# Reading a CheW minibinder through its side chains

The starting design is a 63-residue helical minibinder that lies across a loop and a helix of its target, the purine-binding chemotaxis protein CheW from Eubacteriales. All structures and binding outcomes here are computed predictions, and none comes from an assay.

Target sequence: MLTPYQLSENSTSGQFLPFRLDNEIFAIESMYVTAISKMLMISPLPGTPEYCKGIAKVEGKLLPVIDMRLKLRKNCIPYNDETQIIMVNLEGAQSGLIVDTLAEVLTVSPGCQDGYEECLSKSNPYFKGIIKVSGSPAMVLDCKKILMEDGIFDLAQLVS

Starting binder sequence: DLKGYTENELLAILYDIYSPEVDIELLIRLLEWYKKNEKYSKGLIRYVRKNYPELMKKVKEKQ

The predicted pose of the binder on its target:
């Protein structure tokens, strides 16, 4: 079941979609997000990197699906009823990102929120910044860089 | 050709694995994508040999 996603234009929390991998909160820019789904049936794509779980069919259209834990070299876990697929569109090609669950809306006071700060990490090449909040900060990942690797974007274009 | 298999042989194998989820036109493009990424094509052949040996046998016997 797809849940359409609409971009909120007027807040930092609306510019990013937060999600959880293990005990950490990550985010991607909402401008890429088109929908949210529970786990789907995924047809394996043999011979590809382990994080590439295969191809899913959504409303008659095909898209590659990748596991974000494996992409970031975290331990794999069994999928469950909290598991979400974040549907993203990059330059007209759709892909799915498997995450542990969506996180709560970033909890900053309206009008008093800590902003997004760009920064780089040597340990995580996809890291592009951080959203400073009073609780757990959200680590912003570069959706474009994630999808452009290992022929995944080319695959998304092929199957679209 | 990939590891002694013709493009048509591999296409027949992929069609049997993915039909009806992926139509034939997409399978042709998918195989081209595999050919462009040689390490993935090696993995595809290994996977098919391991998991679908009877299908490989049938495809070779037809030729």
């Amino acid at each position: 079941m797809l849940t359409p996603y609409q971009l909120s234009e007027n807040s930092t929390s609306g510019q990013f979609l937060p999600f959880r991998l293990d005990n950490e909160i990550f985010a991607i820019e909402s401008m890429y997000v088109t929908a949210i789904s529970k786990m789907l049936m995924i047809s394996p794509l043999p011979g590809t990197p382990e994080y590439c779980k295969g191809i899913a069919k959504v409303e008659g259209k095909l898209l590659p699906v990748i596991d974000m834990r494996l992409k970031l070299r975290k331990n794999c876990i069994p999928y469950n009823d909290e598991t979400q697929i974040i549907m993203v569109n990059l330059e007209g090609a759709q892909s799915g990102l498997i995450v542990d669950t969506l996180a709560e809306v970033l909890t900053v006071s309206p009008g008093c929120q800590d902003g997004y700060e760009e920064c780089l990490s040597k340990s995580n090449p996809y890291f592009k910044g951080i959203i400073k909040v009073s609780g757990s900060p959200a680590m912003v990942l570069d959706c474009k860089k994630i999808l452009m690797e290992d022929g995944i974007f080319d695959l998304a274009q092929l199957v679209s | 050709d990939l590891k002694g298999y013709t493009e048509n042989e591999l296409l027949a194998i992929l069609y049997d694995i993915y039909s009806p989820e992926v139509d034939i036109e997409l399978l042709i493009r998918l195989l081209e994508w595999y050919k462009k990424n040689e390490k993935y094509s090696k993995g595809l052949i290994r996977y098919v040999r391991k998991n679908y040996p009877e299908l490989m046998k049938k495809v070779k016997e037809k030729q």

Along the CheW loop, the binder's Tyr18, Leu30, Tyr34, Leu44 and Tyr47 cover the stretch from Ser43 to Pro46. Binder Trp33 and Tyr40 bridge from that loop to the target segment beginning at Asp150, while Arg29 meets target Leu158 in the helix that follows. Each mutant is built on the running best and compared with it.

## Arg29 to Gln, Leu30 to Met, Lys36 to Glu

In the binder's second helix, Arg29 lies against target Leu158 and hydrogen-bonds to its backbone, Leu30 rests on target Leu45, and Lys36 grazes target Asp154. Replacing all three leaves predicted binding about the same, so the mutant is set aside.

Gln29 and Met30 make only light contact and Glu36 makes no lasting one, while binder Tyr40 picks up target Ile152. The arginine's hydrogen bond appears dispensable.

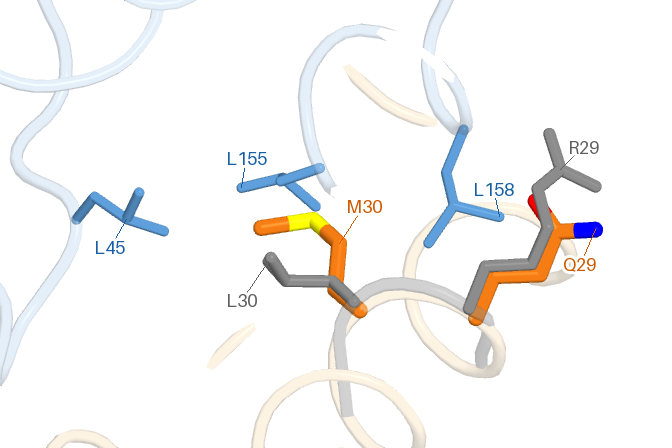
Leu30 to Met and Arg29 to Gln beside target Leu45, Leu155 and Leu158, with old side chains gray, new ones orange and target residues blue. Dashes in these pictures mark polar contacts in a single prediction; a bond that most other predictions lack is treated as absent in the text.

## Tyr18 to Phe, Lys36 to Glu

Tyr18, in the first helix, sits against CheW Ser43 and hydrogen-bonds to the backbone of Pro44. Its replacement, paired with that of the lightly engaged Lys36, has little predicted effect and is not kept.

Phe18 loses the hydrogen bond but touches target Ser43, Leu45 and Ile55, so nonpolar contact may compensate. Glu36 again stays clear.

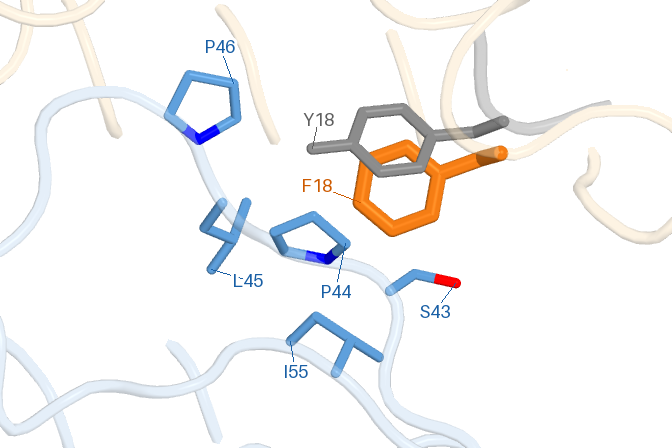
Tyr18 to Phe beside target Ser43 through Pro46 and Ile55.

## Tyr47 to Phe

Tyr47, in the third helix, leans on target Pro46. Removing its hydroxyl makes no appreciable difference to predicted binding, and tyrosine stays. Phe47 covers the same proline, suggesting that the ring supplies the contact.

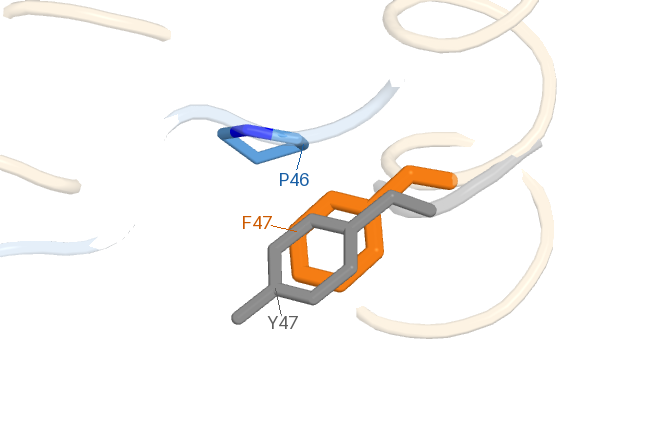
Tyr47 to Phe next to target Pro46.

## Arg29 to Ala, Leu30 to His

These binder neighbors contact target Leu158 and Leu45, respectively. The double replacement is predicted to impair binding and is dropped.

The mutant cannot be placed reliably on CheW. Alanine shortens one side chain and histidine brings polarity to a greasy patch, so either could contribute.

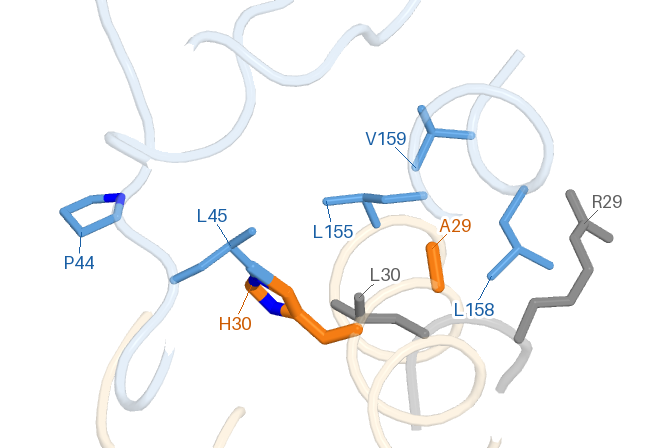
Leu30 to His and Arg29 to Ala near target Leu45, Leu155 and Leu158.

## Leu30 to Asn

Here only Leu30, the partner of target Leu45, changes. Asparagine is predicted to impair binding, and leucine remains.

Again no dependable binding arrangement emerges. Asparagine is close to leucine in size, so the likely problem is a polar amide among nonpolar side chains.

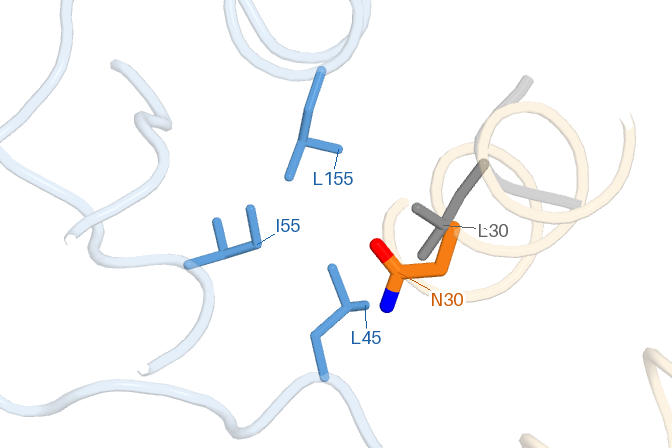
Leu30 to Asn with target Leu45, Ile55 and Leu155.

## Tyr18 to Phe, Glu21 to Met, Leu30 to Lys, Lys36 to Pro

Tyr18 and Leu30 engage the CheW loop, Glu21 skims target Met41, Ser43, Lys57 and Leu62, and Lys36 brushes target Asp154. Together, the replacements are predicted to impair binding severely and are discarded.

The complex is too uncertain to read contacts from. Phe18 was tolerated earlier, which casts suspicion on the charge at position 30 and the helix-disrupting proline, though neither is isolated.

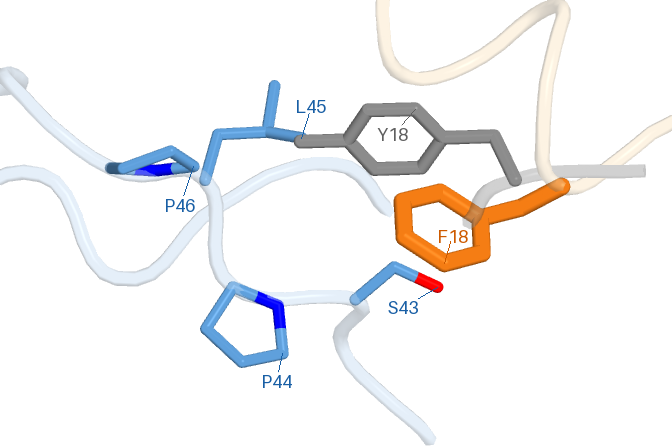
Tyr18 to Phe alongside target Ser43, Pro44, Leu45 and Pro46.

## Glu21 to Lys, Arg29 to Thr, Leu30 to Ile

Glu21 touches CheW only lightly, while Arg29 and Leu30 hold target Leu158 and Leu45. Predicted binding is essentially unchanged in this mutant, so the starting design remains the running best.

Thr29 and Ile30 keep those partners, Lys21 has no regular contact, and binder Tyr40 gains a hydrogen bond to target Asp150. Position 30 seems to accept several hydrophobic shapes.

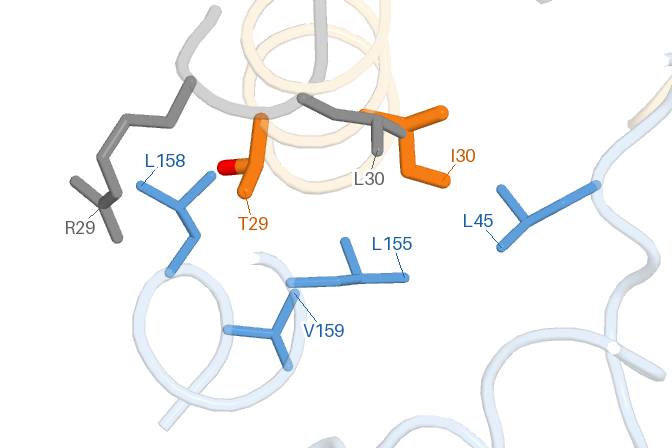
Leu30 to Ile and Arg29 to Thr near target Leu45, Leu155, Leu158 and Val159.

## Val22 to Phe

Val22, in the loop between the first two binder helices, only just reaches target Leu62. Phenylalanine is predicted to improve binding greatly, and this mutant becomes the running best.

Phe22 settles against target Ser43 and Ile55. The larger ring probably fills space that valine left open, extending the interface over a CheW strand.

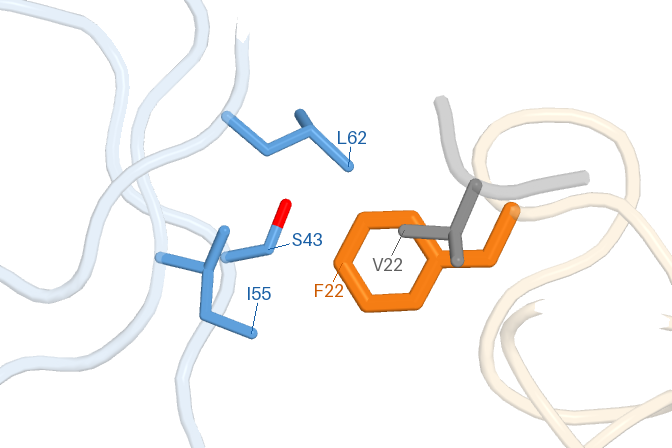
Val22 to Phe with target Ser43, Ile55 and Leu62.

## Leu26 to Glu, Arg29 to Lys, Trp33 to Phe

Along the second helix, Leu26 now touches target Val159 and Arg29 touches target Leu158. Trp33 spans CheW Thr48, Gly151, Asp154, Leu155 and Leu158, with a hydrogen bond to the Gly151 backbone. The three replacements are predicted to improve binding and are carried forward.

Glu26 forms a salt bridge with target Lys57 and lies against Leu62. Lys29 takes over target Val159, and Phe33 retains target Thr48 and Leu155. Binder Phe22 also reaches target Leu62, and binder Glu21 trades a hydrogen bond with target Ser43 for a backbone one with Lys57. The charge pair is a plausible contributor, but credit cannot be divided.

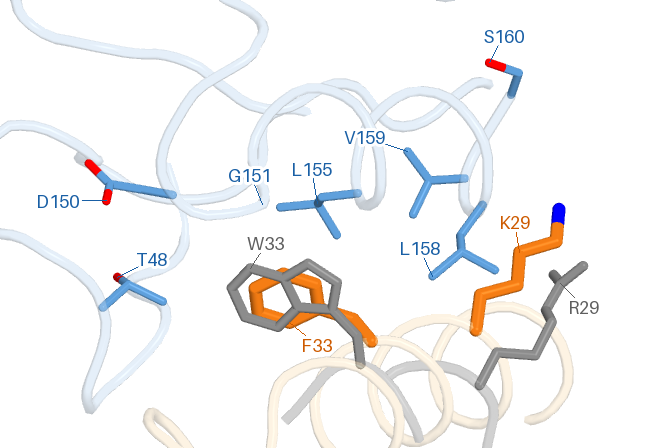
Trp33 to Phe and Arg29 to Lys near target Thr48, Gly151, Leu155, Leu158 and Val159.

## Leu27 to Ile, Leu30 to Ile

In the running best, Leu30 rests on target Ile55, while Leu27 has no lasting contact with CheW. Switching both is predicted to improve binding, and both are kept.

Ile30 still meets target Ile55 and Ile27 remains off the interface. The contacts do not explain the gain.

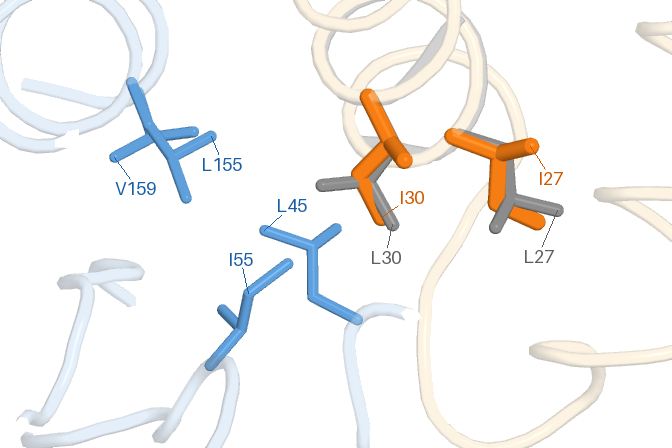
Leu30 to Ile and Leu27 to Ile, shown with target Leu45, Ile55, Leu155 and Val159.

## Tyr40 to Val

Tyr40, in the third helix, covers target Gly47, Thr48, Pro49 and Asp150 and hydrogen-bonds to the Asp150 backbone. Valine is predicted to impair binding, so tyrosine stays.

Val40 merely skims this surface and loses the hydrogen bond. Target Pro46 also loses binder Leu44, though it gains Tyr34. Valine is probably too short to bridge the two CheW loops.

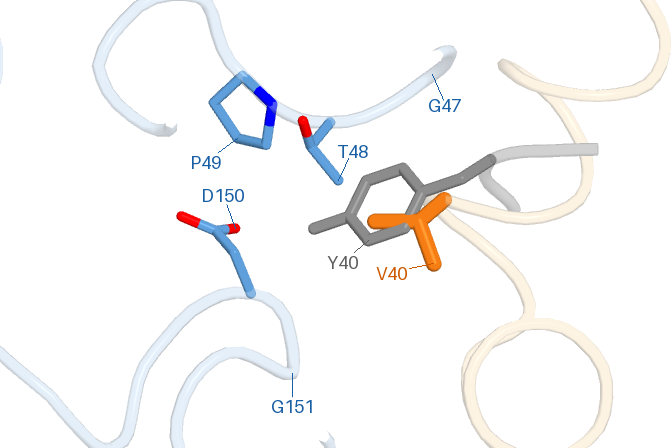
Tyr40 to Val beside target Gly47, Thr48, Pro49 and Asp150.

## Lys36 to Arg, Val48 to Ala, Leu55 to His

Lys36 by now forms a salt bridge with target Asp154. Val48 and Leu55, in the binder's third and fourth helices, make no regular contact with CheW. This combination is predicted to improve binding and becomes the running best.

Arg36 keeps the salt bridge and adds target Leu158, while binder Asn37 gains a hydrogen bond to target Asp154. Arginine's reach may help, although Ala48 and His55, still off the interface, could act through the fold.

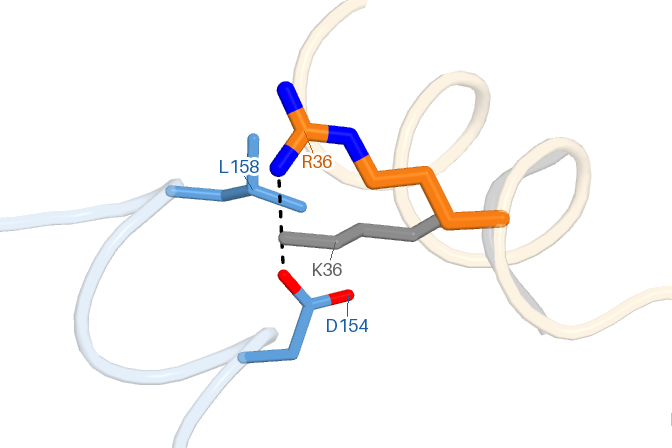
Lys36 to Arg with target Asp154 and Leu158.

## Phe22 to Leu, Phe33 to Met, Arg36 to Tyr

Binder Phe22 covers CheW Ser43, Ile55, Lys57 and Leu62, and Phe33 covers CheW Leu45, Thr48, Gly151 and Leu155. Arg36 engages target Asp154 and Leu158. Replacing all three is predicted to impair binding sharply, and none is retained.

Leu22 keeps only target Leu62, Met33 keeps only target Leu155, and Tyr36 disengages. Binder Glu21 and Asn37 lose hydrogen bonds, and Ile30 leaves target Ile55. The simultaneous loss of broad rings and a charge pair likely explains the drop.

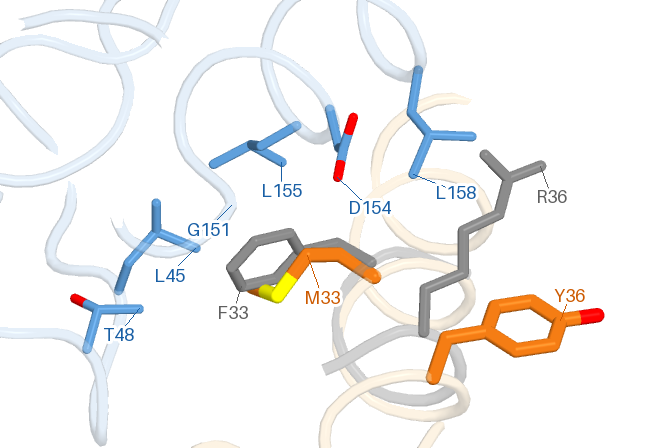
Phe33 to Met and Arg36 to Tyr near target Leu45, Thr48, Asp154, Leu155 and Leu158.

## Lys29 to Glu, Tyr34 to Glu

Lys29 lies against target Val159, while Tyr34 rests on target Leu45 and hydrogen-bonds to the Pro46 backbone. A large impairment of binding is predicted for the two glutamates, which are discarded.

No trustworthy placement is found. Position 29 has tolerated several side chains, so a charge replacing the ring at 34 is the stronger suspect, but glutamate is not tested alone at either site.

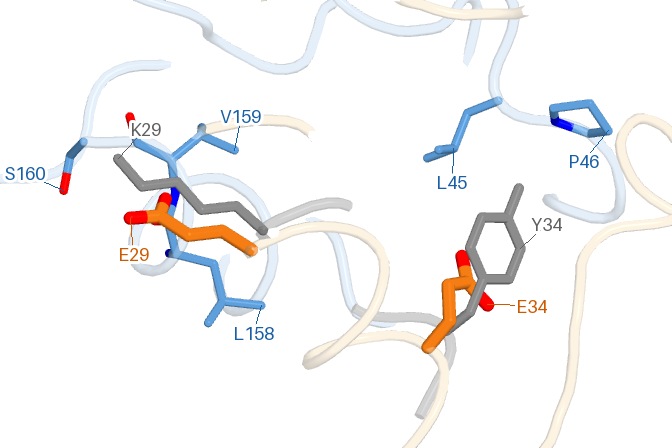
Lys29 to Glu and Tyr34 to Glu, overlaid on the earlier design's pose, near target Leu45, Pro46, Leu158 and Val159.

## Glu26 to Tyr, Tyr40 to Trp

Glu26 pairs with target Lys57 and touches Leu62, while Tyr40 links the CheW loop to Asp150. These replacements are predicted to impair binding, leaving the running best unchanged.

Trp40 preserves the tyrosine's contacts. Tyr26 touches target Leu62 and Val159 and hydrogen-bonds to the Gly60 backbone, but target Lys57 loses both the salt bridge and its contact with binder Phe22. Those losses are the likelier cause, though tryptophan may carry its own cost.

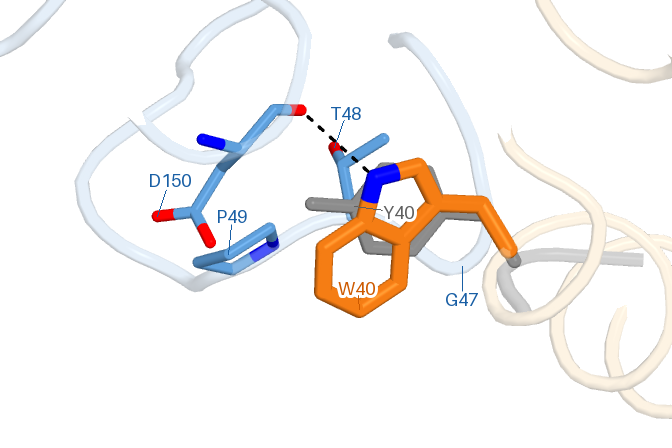
Tyr40 to Trp beside target Gly47, Thr48, Pro49 and Asp150.

## Lys42 to Pro

Lys42, in the binder's third helix, has no persistent partner on CheW. Proline leaves predicted binding roughly level and is not adopted.

Pro42 also stays clear of the target, and binder Asn37 loses its hydrogen bond to target Asp154. Sitting early in the helix may make the proline tolerable.

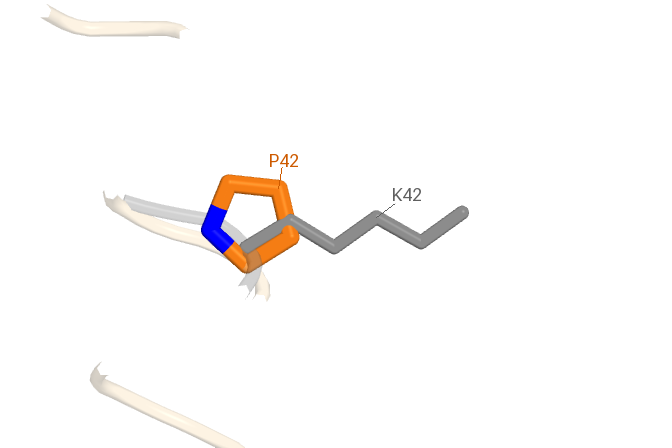
Lys42 to Pro, with no target residue close enough to draw.

## Glu7 to Asp, Ser19 to Gly, Pro20 to Lys, Val59 to Ile

Glu7, Ser19 and Pro20 belong to the binder's first helix and Val59 to its fourth, and none holds a contact with CheW. The set is predicted to improve binding and is carried forward.

The new residues also stay off the target, but other contacts shift. Binder Tyr18 gains target Ile55, Phe33 exchanges target Gly151 for Ile152, and Glu21 bonds to target Ser43 instead of Lys57. Binder Arg36 loses its salt bridge. A subtle repositioning is possible, but the contacts offer no clear explanation.

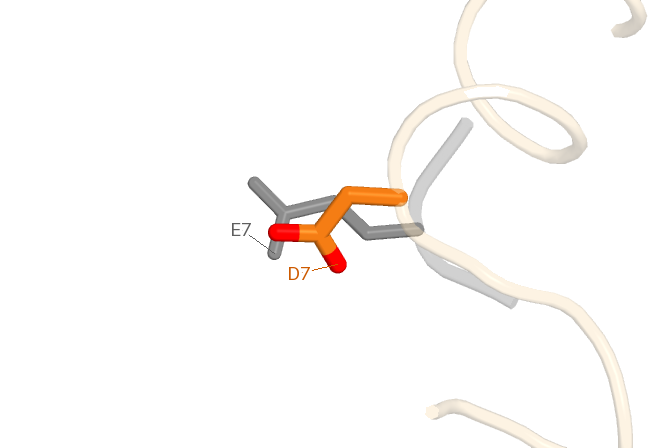
Glu7 to Asp, with no target residue near enough to show.

## What CheW wants from a binder

That last mutant is the overall best. It is predicted to bind far better than the starting design, with a confidently modelled interface.

Final binder sequence: DLKGYTDNELLAILYDIYGKEFDIEEIIKILEFYKRNEKYSKGLIRYARKNYPEHMKKIKEKQ

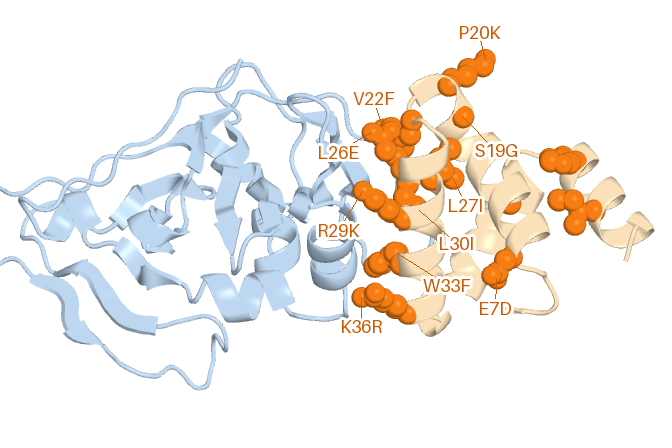
The final complex, with the target pale blue, the binder pale orange and side chains that differ from the start as orange spheres.

The predictions favor aromatic rings spread along the CheW loop and its neighboring surfaces. The clearest case is binder Phe22, over target Ser43, Ile55, Lys57 and Leu62. Binder Phe33 sits between the loop and target Leu155, while Tyr34 and Tyr40 combine ring contacts with hydrogen bonds to the target backbone. Binder positions 18 and 47 accept tyrosine or phenylalanine, and Leu44 helps cover target Pro46.

Binder position 30 calls for a hydrophobic side chain such as isoleucine or leucine. Around this core, the favored designs place binder Glu26 opposite target Lys57, and the long side chains of Lys29 and Arg36 along the CheW helix, although support for these comes from combined replacements.

The predictions argue against polar or charged residues at binder position 30 and against shrinking Tyr40. With less certainty, they also discourage giving up the rings at 22, 33 and 34 or the charge pair at 26.